# A minibinder interface with an HscB co-chaperone

This site on the co-chaperone protein HscB homolog from Gammaproteobacteria posed a mixed chemical problem: a binder had to cover hydrophobic side chains on helices while accommodating nearby charges and the polar backbone of a loop. All structures and changes in binding described here were predicted, and none was measured.

Target sequence: MNLDGNFFELFDIPVSWQVSLKDIKNKQRSLQQQFHPDLFANCSNNEKRLAVERAAKINEAYRALSSPLSRAKHLLSIYGHDTNNENFVSSDTAFLMEQIEYREALDGLSNSPDPDHELERLRGKVELAYQELQKQFGDFLSTNHTNDALKTFSKMQFFSKLLDQVCLTEQKLEDL

Starting minibinder: SPLIDRLRLMPPRERREWLRDVLMPLFEAAFPGLDPEERRAIVLDQMRNFEEPVAEAAAADADDDDDDD

Backbone model:
Amino acid sequence: MNLDGNFFELFDIPVSWQVSLKDIKNKQRSLQQQFHPDLFANCSNNEKRLAVERAAKINEAYRALSSPLSRAKHLLSIYGHDTNNENFVSSDTAFLMEQIEYREALDGLSNSPDPDHELERLRGKVELAYQELQKQFGDFLSTNHTNDALKTFSKMQFFSKLLDQVCLTEQKLEDL
Amino acid sequence: SPLIDRLRLMPPRERREWLRDVLMPLFEAAFPGLDPEERRAIVLDQMRNFEEPVAEAAAADADDDDDDD
């Protein structure tokens, strides 16, 4: 296991947008079994601390590679690109107004005659749009269209936050 | 977009305040750590995009506005 490399190297898998989530999960399980802190319980305090740090690193790599947004961010970072640049979307008025319209629709669900049906409709639209951005990101990255990949990643950040709001809204409706 | 149409009809002062209050939380969630200058630049960029379809009249008014100092 290579603790000094990127998360793909830590799992000994190719650096790629396309991944098998099953393989990543199996890699996490295998590495945690091999390096579980309980295996070092009778070691020195330094060795126990290193075992905990290694286990945390394995879990961090799993989380980073398993989510489309965090995987995209990690890939762009490996290629040396800044992912905290708001300028890629700040002039895209149509995109930004669409984002606001989605959030207003979620906020207005309590006034809908059928909030559960409207929520599922909105979830479906948001998930399809997010899946399309993921496909576009992979295509732009594989063809070395770096600025387009960065713009697509920035749009994925907005949709990821929007999906968080969809999930929170769903929880609120289930608690009623 | 009905939202774009609604924003085009707002008075410019009201539109700027709406964009600042509604749009900025979205950017702050997506890009943590935006400073005040970056926030202002985002709002100004959006204001320009709403002004250009009627920019000929607004440009004439802007020449009379705050740059006299």

The binder had 69 residues, so any higher residue number below belongs to the target.

## Helix 2 and the loop beside target F158

The first variant, L3->I/L26->V/F31->W, ranked far worse than the starting design. Originally, L3 in helix 1 lay against target M97, I100 and E101, and L26 in helix 2 against Q99, R103 and F158. Binder loop residue F31 bridged target N84, N85, E86 and V89 to S154 and F158. The variant could not be placed reliably, leaving its contacts and the responsible substitution unknown.

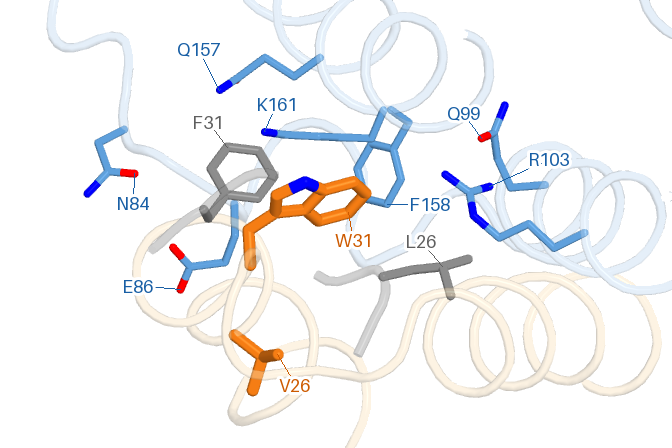
F31->W and L26->V laid onto the earlier pose near target E86, R103 and F158, with old side chains gray, new ones orange and target residues blue. The close-ups each come from a single predicted structure, whose polar contacts are dashed; the description keeps to bonds found in a majority of the models.

F31->S alone ranked worse. Serine only grazed target Q157 and F158, and the salt bridge from binder R6 to target E104 disappeared. A small polar side chain probably left too much hydrophobic surface uncovered.

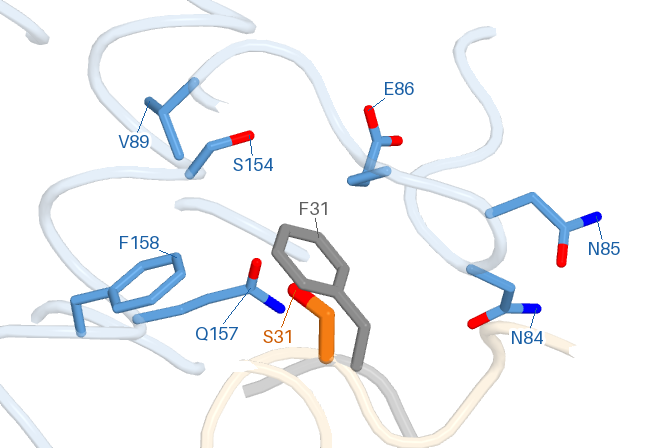
F31->S with target E86, V89, Q157 and F158.

L3->F/F31->L/E38->A also ranked worse than the start. F3 lost target M97, and L31 reached only Q157 and F158. Alanine at 38, in helix 3, removed a negative charge near target E86, but any benefit was apparently outweighed.

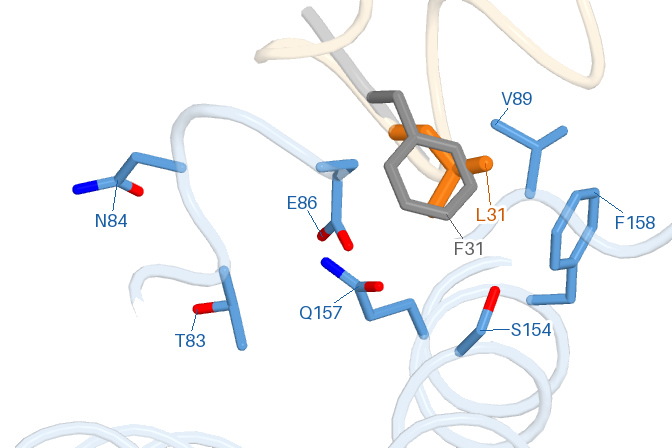
F31->L beside target V89, Q157 and F158.

With F31->M, the ranking stayed about the same, and the starting design remained the running best. Methionine kept only the contact with target F158. Its tolerance, unlike that of serine, suggested that hydrophobic bulk mattered more here than the ring's full reach.

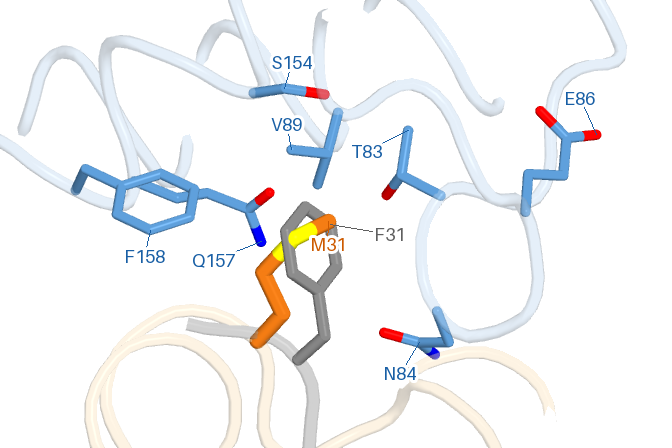
F31->M near target V89, S154 and F158.

## Helices 1 and 2 along the target's helical face

V22->T/A29->D ranked better and became the running best. Both helix 2 positions kept their partners, with T22 against target I100 and D29 against K161. Aspartate may have suited the positive charges of target K161 and R103, although neither substitution was tested alone.

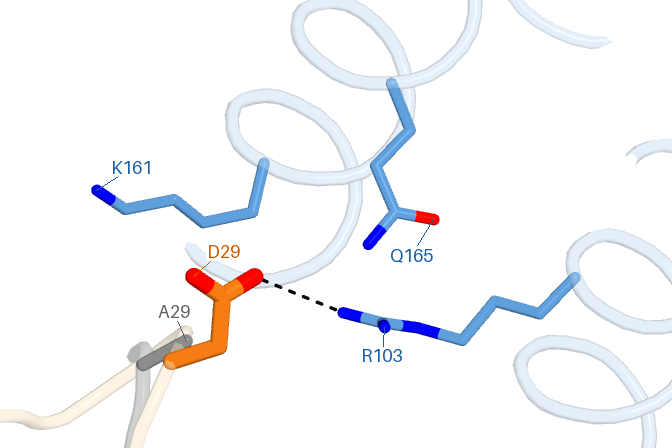
A29->D with target R103, K161 and Q165.

Adding L26->F/F31->L/N49->Q made little difference to the ranking, and the set was not kept. F26 added target I100, while L31 retained F158 but lost V89, S154 and Q157. Position 49, in helix 3, only brushed target T93 with either side chain. Packing gains and losses may have cancelled.

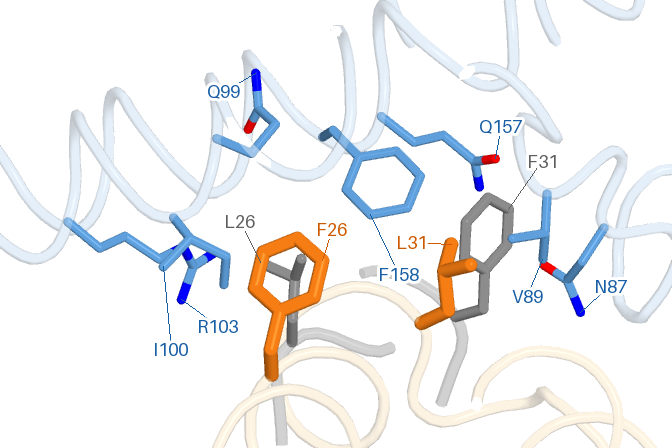
L26->F and F31->L among target V89, I100, R103 and F158.

P2->S ranked about level with the running best and was not carried forward. At the start of helix 1, both proline and serine made only glancing contact with target E101, consistent with a peripheral position.

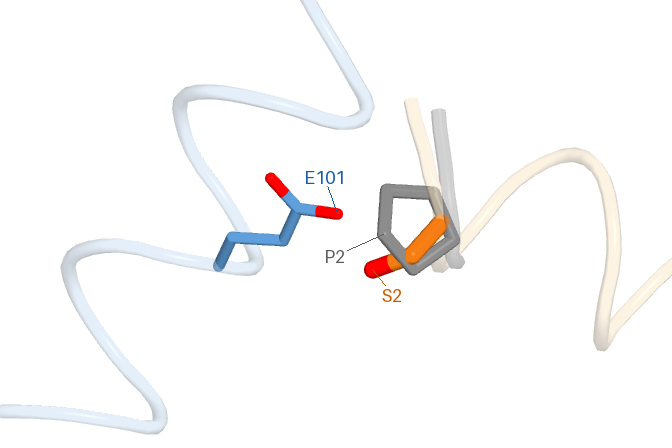
P2->S beside target E101.

The variant L23->K/E38->D ranked far worse. L23 had sat at the edge of target L96 and I100, and E38 against E86, but the variant had no dependable modelled pose. Placing a charged lysine beside hydrophobic residues was a plausible cause, though its effect could not be separated from shortening the acid at 38.

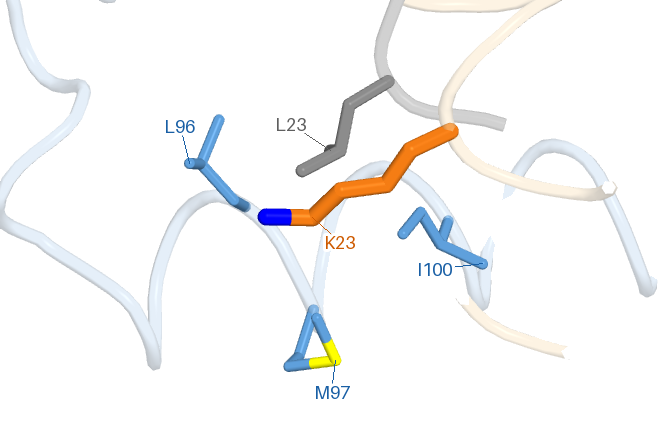
L23->K near target L96, M97 and I100.

On its own, L23->V ranked worse. Valine lightly touched target L96, M97 and I100, so its own contacts explained little. Elsewhere, binder F31 and I42 lost target V89 while L26 and F27 gained contacts, suggesting that the shorter, β-branched side chain altered how helix 2 was seated.

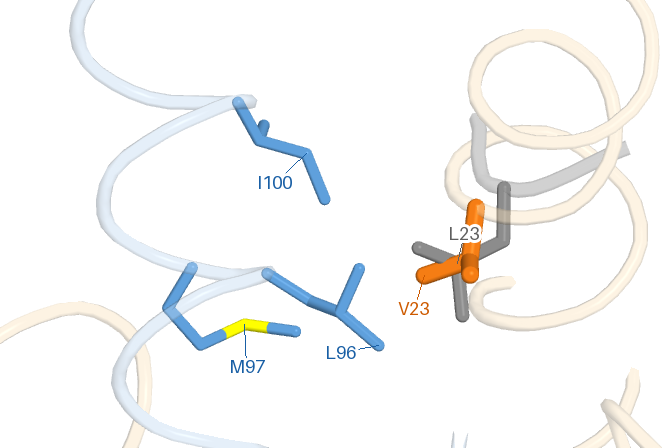
L23->V with target L96, M97 and I100.

## The target loop from N84 to S91

F27->Y, in helix 2, ranked better and joined T22 and D29 in the running best. The ring still rested on target V89, L96 and F158, and its new hydroxyl formed a hydrogen bond to the backbone of S90. Tyrosine probably suited this boundary because it could satisfy a polar loop group without sacrificing hydrophobic packing.

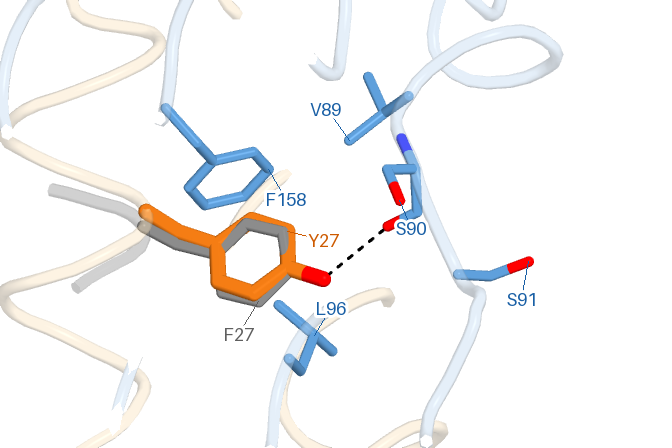
F27->Y among target V89, S90, L96 and F158.

In the binder's loop, F31->H/G33->Y/L34->Y ranked worse. H31 lost target S154 but hydrogen-bonded to Q157, and Y33 found no steady partner. Where L34 had simply rested on target E86, Y34 bonded to the backbones of N84 and E86. The added contacts did not explain the outcome, although new hydrogen bonds do not always repay the cost of removing water from polar groups.

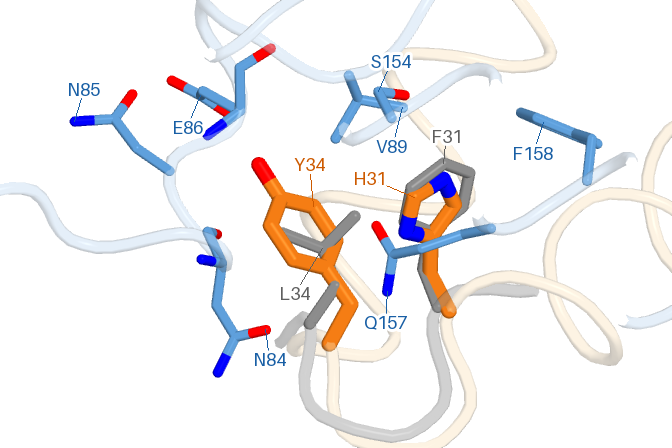
L34->Y and F31->H with target N84, E86, Q157 and F158.

G33->Y/L34->A/Q46->L ranked far worse. Y33 again made no lasting contact, and A34 still touched target E86. In helix 3, Q46 had hydrogen-bonded to target T93 and the S91 backbone, whereas leucine could only pack, against S90 and L96. The bond from binder Y27 to S90 vanished too. Loss of this polar network was a likely cause, though no variant isolated it.

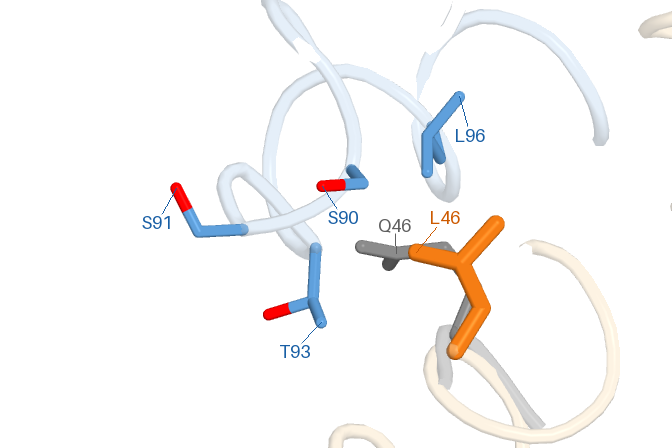
Q46->L beside target S90, S91, T93 and L96.

## Positions outside the contact surface

P11->Q/A60->I left the ranking essentially unchanged and was not retained. Neither loop position 11 nor position 60 in helix 4 engaged the target steadily before or after, which probably explained their tolerance.

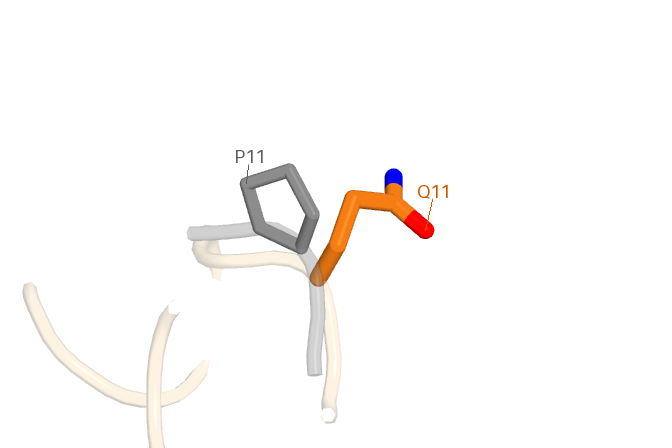
P11->Q, with no target residue close enough to be drawn.

## The surface around target E86, V89 and F158

F31->I/E38->T/D45->E ranked better, and all three substitutions entered the running best. I31 kept target V89, Q157 and F158, giving up S154. T38 replaced a carboxylate near target E86 with a hydroxyl that hydrogen-bonded to it, while position 45 remained without a steady contact. Turning repulsion into a hydrogen bond may have helped, but the gain could be assigned only to the set.

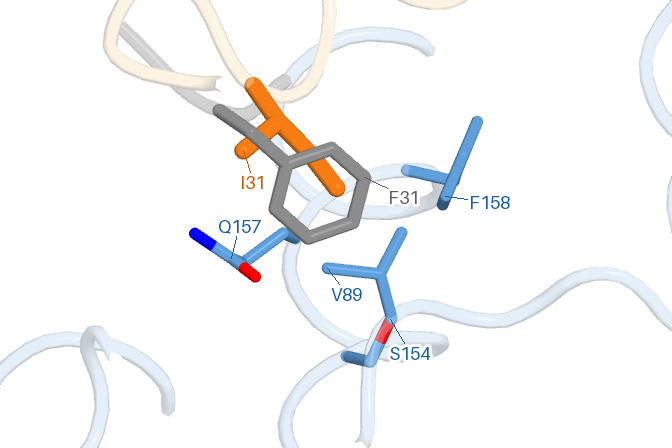
F31->I with target V89, S154, Q157 and F158.

Against that design, Y27->W/I31->F/Q46->F ranked far worse. W27 lost target V89 and the bond to the S90 backbone, and F31 traded V89 for S154. F46 lay on target T93, L96 and M97 without glutamine's hydrogen bonds. Because phenylalanine at 31 had served in earlier running bests, the changes at 27 and 46 were the likelier causes.

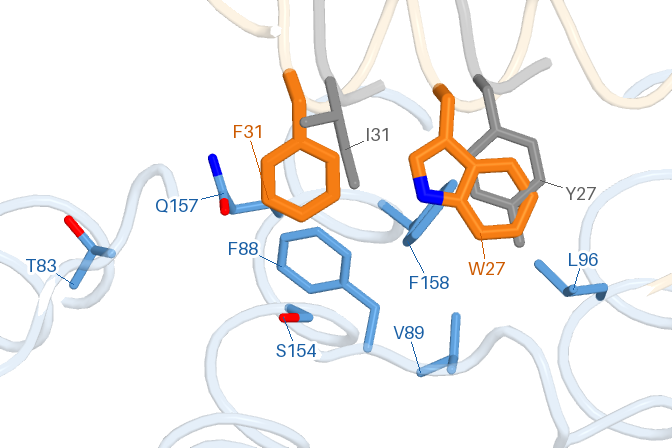
Y27->W and I31->F near target V89, L96, S154 and F158.

L26->W/D35->K also ranked far worse. W26 added target L96 to leucine's partners. In the binder's loop, K35 kept the backbone hydrogen bond to target E86 and removed a like-charge pairing. These apparently favorable changes did not explain the result. Binder L23 did lose target L96, and I31 lost Q157, so the large indole may have displaced its neighbors.

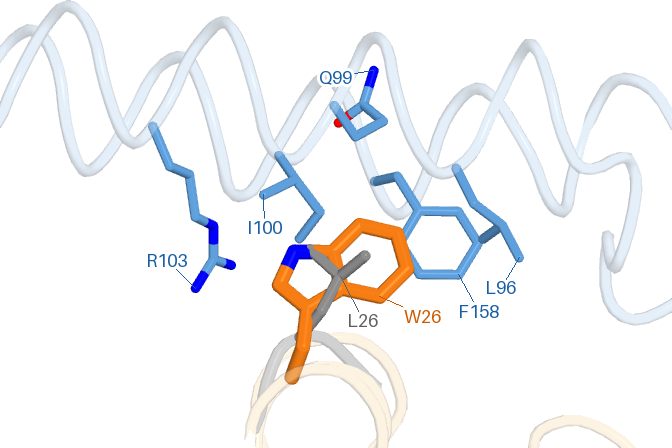
L26->W among target L96, Q99, I100, R103 and F158.

## The interface as a whole

The best design overall carried V22->T/F27->Y/A29->D/F31->I/E38->T/D45->E. It ranked far better than the start and had a confidently predicted interface.

Final sequence: SPLIDRLRLMPPRERREWLRDTLMPLYEDAIPGLDPETRRAIVLEQMRNFEEPVAEAAAADADDDDDDD

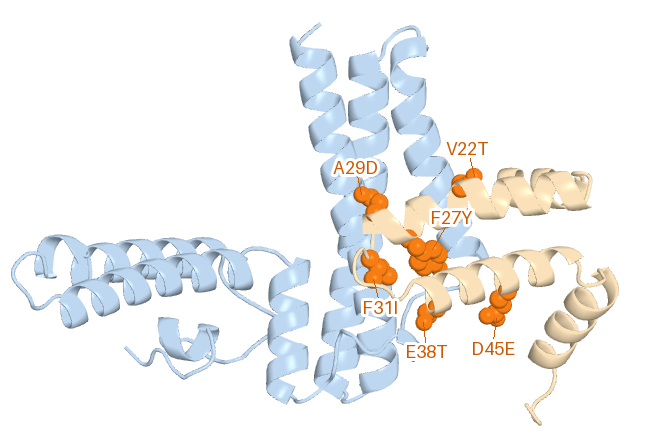
The final complex, with the target pale blue, the binder pale orange and side chains that differ from the start as orange spheres.

The predictions favored a hydrophobic core of moderately sized side chains. Binder L3, I4 and L7 covered target M97, while W18, T22, L23 and L26 gathered around I100. Leucine was preferred to valine at 23. Position 31, facing target F158, accepted phenylalanine or methionine, and leucine or isoleucine alongside other substitutions.

Around that core, the predictions favored polar groups with specific partners. The clearest was tyrosine at 27, which combined packing with a bond to the target's S90 backbone. Evidence from combined substitutions supported glutamine at 46 for target S91 and T93, threonine at 38 for E86, and aspartate at 29, which lay against K161 and formed a salt bridge with R103 in the final model.

Serine at 31 was disfavored on its own. With less certainty, since they came in groups, the predictions also argued against lysine at 23, tryptophan at 26, 27 or 31, and hydrophobic replacements for Q46.